Interviewer: A target arginine sits on a helix at this site, offering a long arm and a charged tip. It belongs to an archaeal YgjP-like metallopeptidase domain-containing protein, and the binder is a nanobody.

The target sequence is: MTPDEVHELVSRWAKELGVYPKRVRFQKMKYKWASASSKGTLTFSVDILELPYEVVEYIVVHELIHIKVGSPRHNRLFRALLSSYIPDWQALQRELMSYSSPGGIQE

The starting nanobody is: QVQLVQSGGGLVQAGGSLRLSCAASVRLSSISDMGWYRQAPGKQRELVADITTSGSTLYADSGKGRFTISRDNAKNTVYLQMNRLKPEDTAVYYCHAYSNRDDEFTAWGQGTQVTVSS

Predicted starting complex, target first:
């Protein structure tokens, strides 16, 4: 995927979820694929660009829901929203876990 | 692997009632929360109701005041009582379970059609 395609995913899903992230940026991240700040900044590891589209989509939705809920926790509201929009998220989570951690090249 | 077996759907007249059941293959005490989602044709799947191990309930606005979720630990079963049904309640209803005790997991039931005729 390209950074522009990730920006497009963020834009479409932000509208669907009714959230408005302030910034999207890419950087090398050692321990995470992505993060969302309380100020509305989405940060993605550059390594997500090597992942399949549906896995990147899962990551995008996951972080946008953290912004919508206003919590880094997987509380009941977070889980309800995730299960509503990505019913198969468990399979995508398992696929994501099969790759090397962010900060390395997936082999 | 947790298995969820649903029963209780069908066709009902507007204003009628249905009770959905969902039996789990494991003790309910090992499941963090359990409940129902629904999906109408061409629409996003949405939460209907949810209940935790401690008995705390959560209801979506669409069914609030008409739907009641409950649990029976002896039968490993969660129930959704749906009253004063409307045509807008027509959807496939999916039982859902979530746990984060040992490993984080989810499970879905097979789905049951609820059709509310005017």

How do they meet?

Designer: All structures and outcomes here are computed predictions, untested by experiment. Numbering runs sequentially along each chain, without an antibody scheme. That arginine, Arg76, forms a salt bridge with the binder's Asp50 and hydrogen bonds with Ser56, both in CDR2. The target's Arg79 pairs with Asp33 in CDR1. CDR3 rests against the target's Trp89, while framework residues cover its Ala80, Ser83, Ser84, Tyr85 and Pro87.

Interviewer: What do Ile51Met in CDR2 and Glu104Tyr in CDR3 do?

Designer: Together they are predicted to weaken binding greatly. Ile51 only grazes the target's Arg76, and Glu104 lies against its Trp89. An aromatic partner for tryptophan sounds plausible, but this candidate has no reliable pose, so its contacts are unknown.

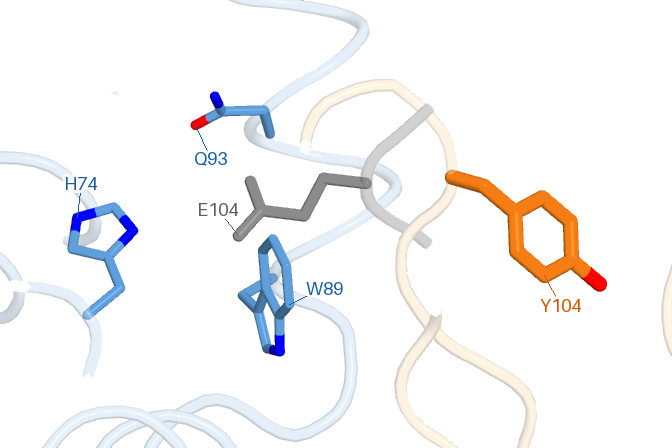
Glu104Tyr is overlaid on the earlier pose near His74, Trp89 and Gln93, with the old side chain gray, the new one orange and target residues blue. Each close-up shows one of several predicted models, with close polar atoms joined by dashes; the text counts only contacts that most of the models share.

Interviewer: And Tyr98Ile, in CDR3?

Designer: That is predicted to be very harmful. Tyrosine packs against the target's Arg79 and Trp89, while isoleucine yields no dependable placement. A short, branched side chain probably cannot replace the ring's broad face.

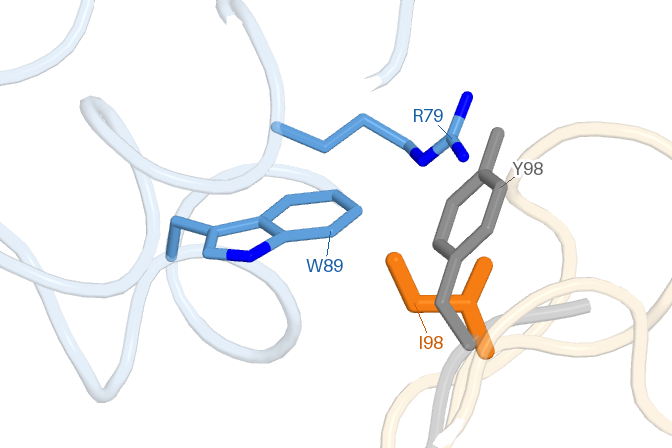
Tyr98Ile is overlaid on the earlier pose beside the target's Arg79 and Trp89.

Interviewer: How about Asp33Glu with Leu58Tyr in CDR2?

Designer: Binding is predicted to weaken sharply, and the pose becomes uncertain. Glutamate keeps the charge that pairs Asp33 with the target's Arg79 but extends its reach. Tyrosine adds bulk where Leu58 brushes Arg76. Either could be responsible.

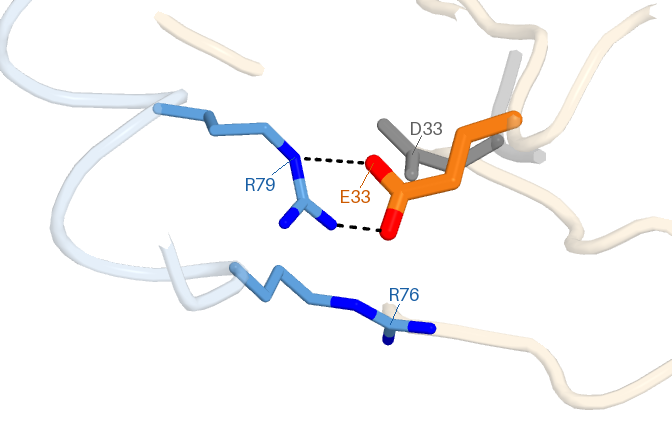
Asp33Glu is shown with the target's Arg76 and Arg79.

Interviewer: What of Tyr98Phe and Phe105Leu, both in CDR3?

Designer: They are predicted to be harmful, though less severely. Position 98 keeps its ring but loses the hydroxyl, and position 105, barely in reach of the target's Gln90, loses its ring. With no trustworthy pose, the hydroxyl's role stays open.

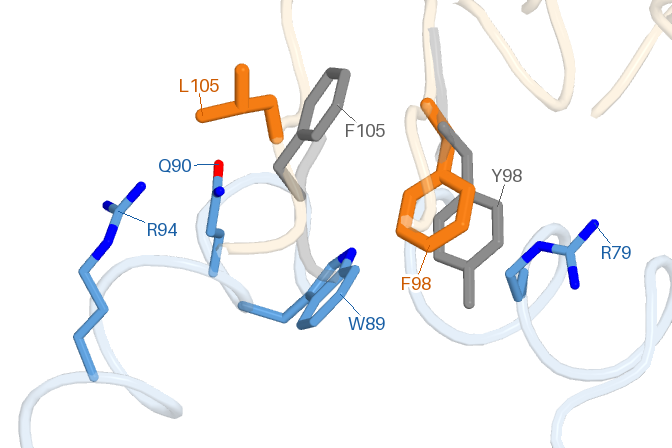
Tyr98Phe and Phe105Leu appear with the target's Arg79, Trp89, Gln90 and Arg94.

Interviewer: What happens with His96Arg, at the base of CDR3?

Designer: It is predicted to weaken binding substantially. Histidine just touches the target's Ser83, and arginine gives no settled complex. A long, positive side chain may be hard to accommodate there.

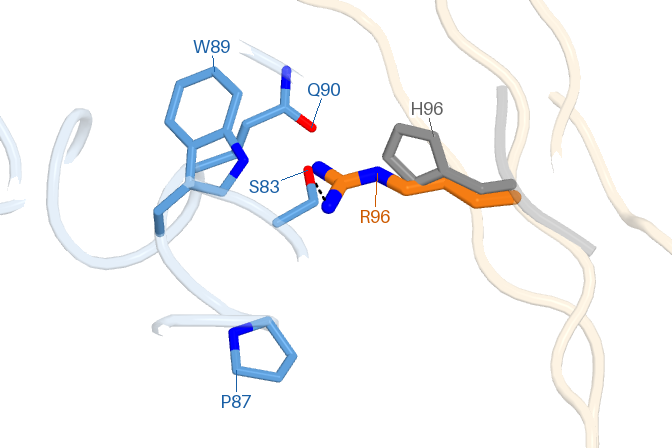
His96Arg is shown with the target's Ser83, Pro87, Trp89 and Gln90.

Interviewer: Suppose Ile51Met comes with Leu58Thr?

Designer: That pairing is predicted to be very harmful. Both original residues only skim the target's Arg76, and no reliable pose emerges, so contacts explain little. Methionine features in two poor candidates, but never alone.

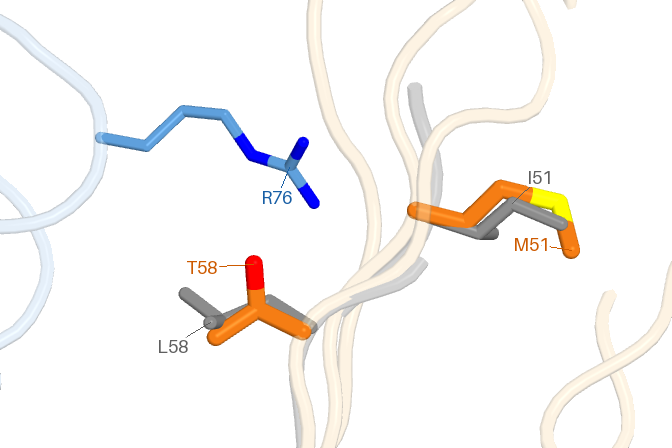
Leu58Thr and Ile51Met are overlaid on the earlier pose near the target's Arg76.

Interviewer: And Asp33Ser with Asp50Asn?

Designer: These are predicted to weaken binding greatly, leaving the placement unresolved. They neutralize the partners of the target's Arg79 and Arg76. Serine and asparagine can hydrogen bond but cannot form salt bridges, a likely cost, although the two effects are inseparable.

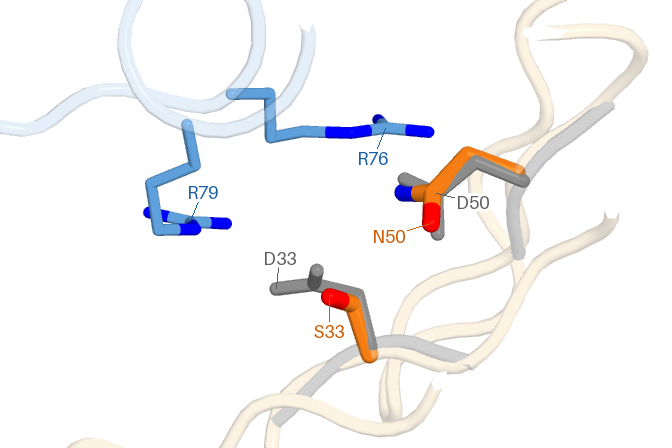
Asp50Asn and Asp33Ser are overlaid on the earlier pose beside the target's Arg76 and Arg79.

Interviewer: Where do Leu58Arg and Glu104Leu lead?

Designer: To a candidate predicted to bind far more weakly, with no clear pose. Arg58 could repel the target's Arg76, while Leu104 removes an acid that rests against Trp89. Either might matter.

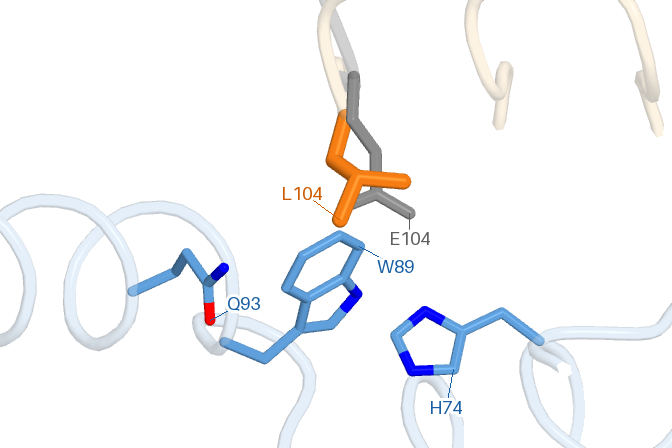
Glu104Leu is overlaid on the earlier pose near the target's His74, Trp89 and Gln93.

Interviewer: What about Asp50Leu with Ile51Asp?

Designer: The combination is predicted to be very harmful. It moves the acid from a salt bridge with the target's Arg76 to a position that hardly reaches it, and the pose is unreliable. Adjacent strand residues usually point opposite ways, so Asp51 may face the nanobody's core.

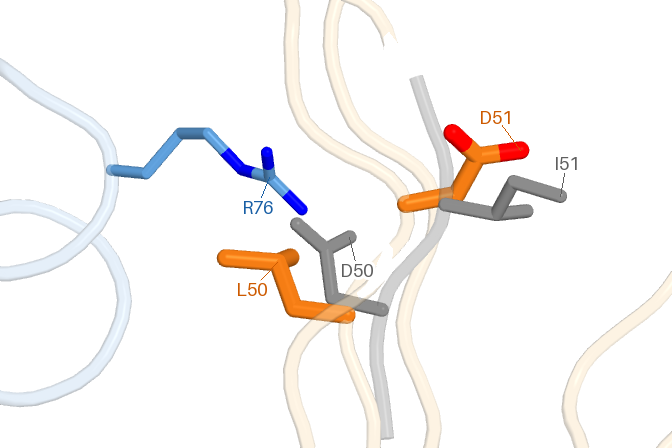
Asp50Leu and Ile51Asp are overlaid on the earlier pose by the target's Arg76.

Interviewer: How do Thr53Ser in CDR2 and Thr106Leu in CDR3 fare?

Designer: They are predicted to weaken binding severely, without a dependable pose. Thr53 has no steady target contact, whereas Thr106 packs against Trp89 and hydrogen bonds with Gln90, including through the backbone. Leucine lacks the hydroxyl, making it the likelier, though unproven, cause.

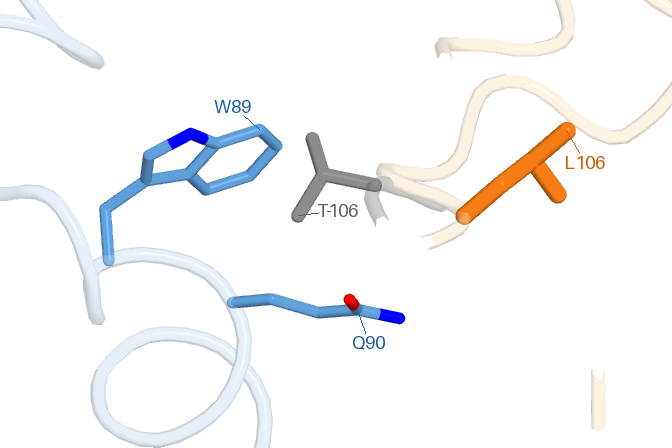
Thr106Leu is overlaid on the earlier pose beside the target's Trp89 and Gln90.

Interviewer: What does Tyr98Trp do?

Designer: It is predicted to strengthen binding, and this becomes the best design so far. Like tyrosine, tryptophan meets the target's Arg79 and Trp89, but its larger ring system plausibly covers them better. Elsewhere, the binder's Leu58 now packs against Arg76 and Glu104 against His74, while Leu47 loses touch with Ala80.

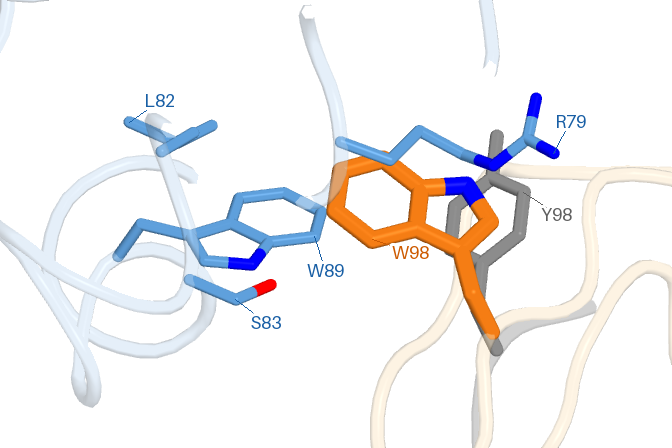
Tyr98Trp is shown with the target's Arg79, Leu82, Ser83 and Trp89.

Interviewer: With Trp98 carried forward, what about Thr57Asp and Leu58Glu in CDR2?

Designer: They are predicted to be very harmful. Thr57 grazes the target's Arg76 and Leu58 packs against it, but the two acids give no convincing pose. Leucine's nonpolar contact may matter more than extra charge.

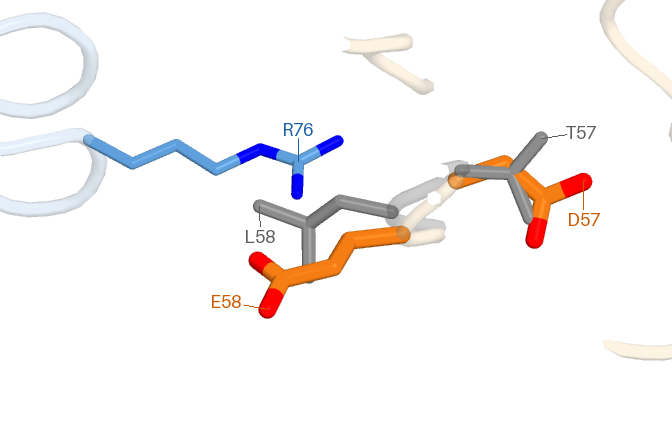
Leu58Glu and Thr57Asp are overlaid on the earlier pose near the target's Arg76.

Interviewer: And Asp50Glu alone?

Designer: Binding is predicted to weaken. Glutamate keeps the salt bridge to the target's Arg76 and adds packing there, but the binder's Thr52 loses contact with Arg76, and Phe105 with Gln90. The extra length may displace the surrounding fit.

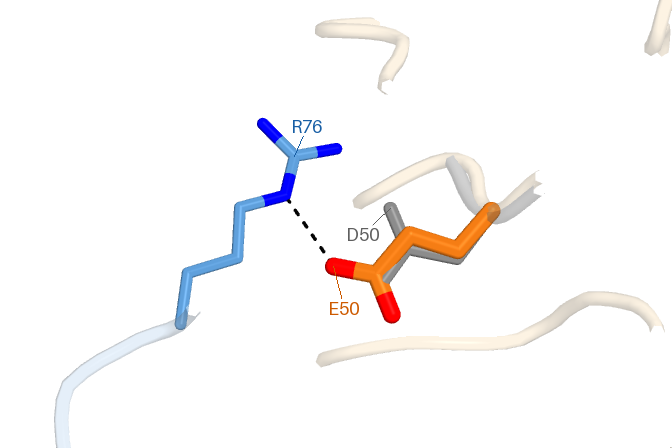
Asp50Glu is shown beside the target's Arg76.

Interviewer: What comes of Asp50Tyr with Ile51Thr?

Designer: The pair is predicted to weaken binding greatly, and its placement is uncertain. Tyrosine gives up the salt bridge to the target's Arg76, while threonine makes a marginal contact position more polar. Losing the acid is a plausible cause, but is not isolated.

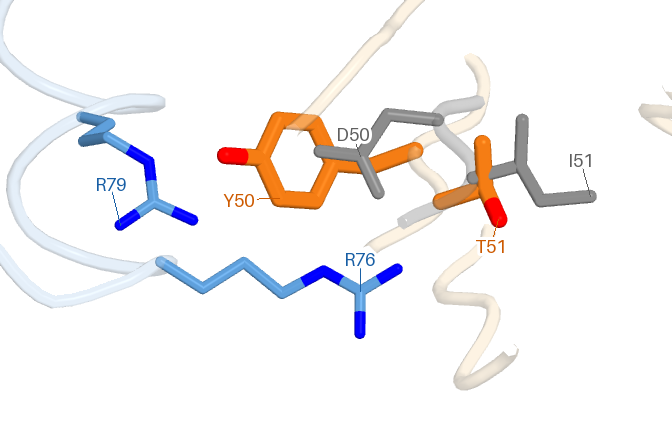
Asp50Tyr and Ile51Thr are overlaid on the earlier pose near the target's Arg76 and Arg79.

Interviewer: How about Asp33Asn with Thr52Gln in CDR2?

Designer: That candidate is predicted to bind much more weakly, with no reliable pose. Asparagine removes the charge facing the target's Arg79, and glutamine lengthens a side chain resting on Arg76. This pair alone cannot apportion the loss.

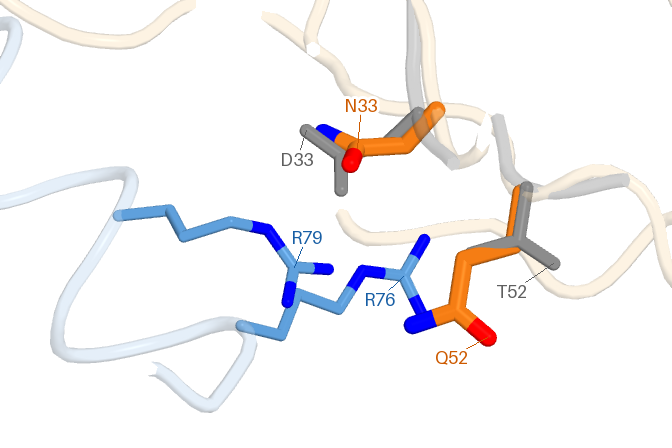
Asp33Asn and Thr52Gln are overlaid on the earlier pose beside the target's Arg76 and Arg79.

Interviewer: And Thr52Gln with Thr57Glu?

Designer: Together they are predicted to be helpful, and both join Trp98 in the best design so far. Gln52 keeps the packing against the target's Arg76 and adds a hydrogen bond. Glu57 only grazes that arginine, as threonine does, and the binder's Phe105 loses contact with Gln90. The new bond may help, though neither substitution is isolated. Since Gln52 is tolerated here, Asp33Asn looks the likelier problem in the previous candidate.

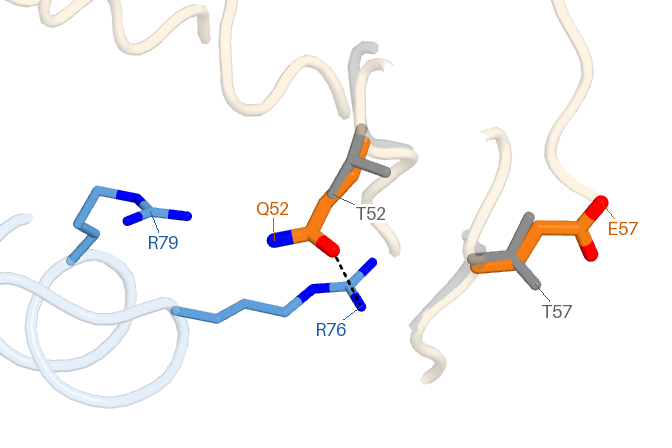
Thr52Gln and Thr57Glu are shown with the target's Arg76 and Arg79.

Interviewer: On that background, what does Asp50Thr do?

Designer: It is predicted to be harmful. The salt bridge to the target's Arg76 gives way to a faint touch. Taken with the glutamate result, this suggests position 50 needs both negative charge and short reach.

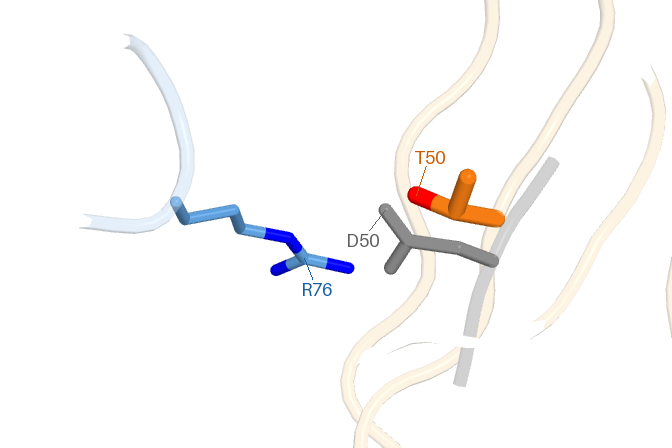
Asp50Thr is shown beside the target's Arg76.

Interviewer: Which design comes out best overall?

Designer: The one carrying Thr52Gln, Thr57Glu and Tyr98Trp. It is predicted to bind far more strongly than the start, with moderate confidence in its interface.

Its sequence is: QVQLVQSGGGLVQAGGSLRLSCAASVRLSSISDMGWYRQAPGKQRELVADIQTSGSELYADSGKGRFTISRDNAKNTVYLQMNRLKPEDTAVYYCHAWSNRDDEFTAWGQGTQVTVSS

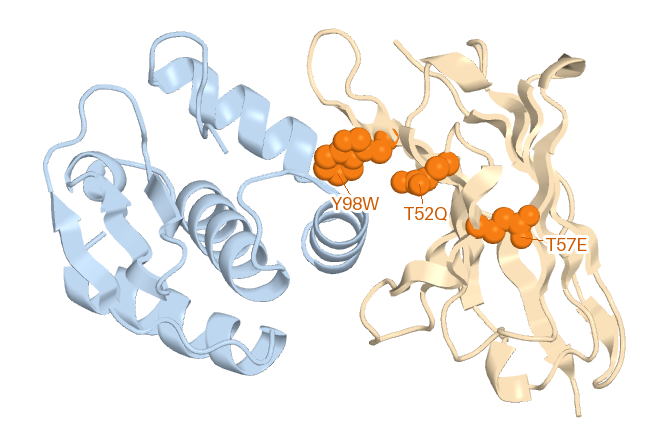
The final complex shows the target in pale blue and the binder in pale orange, with side chains that differ from the start as orange spheres.

Interviewer: So what does this target want from a binder?

Designer: The predictions favor short acids at binder positions 33 and 50, facing the target's Arg79 and Arg76, with the evidence clearest for Asp50. Around Arg76, they favor hydrogen bonding from Gln52 and Ser56 and nonpolar packing from Leu58. Position 98 suits a large aromatic, with tryptophan contacting the target's Arg79, Leu82 and Trp89.

The best design also keeps Thr106 against the target's Trp89 and Gln90, with His96 hydrogen bonding to Ser83 and Glu104 to His74. Its framework residues Tyr37, Gln44, Arg45 and Trp108, never varied, cover the target's Ser83, Ser84, Tyr85 and Pro87.

The predictions argue against lengthening or neutralizing Asp50, putting isoleucine at 98 or placing arginine at 96. Changes at 33, 51, 58, 104, 105 and 106 also fare poorly, but only in pairs, so those warnings are less certain.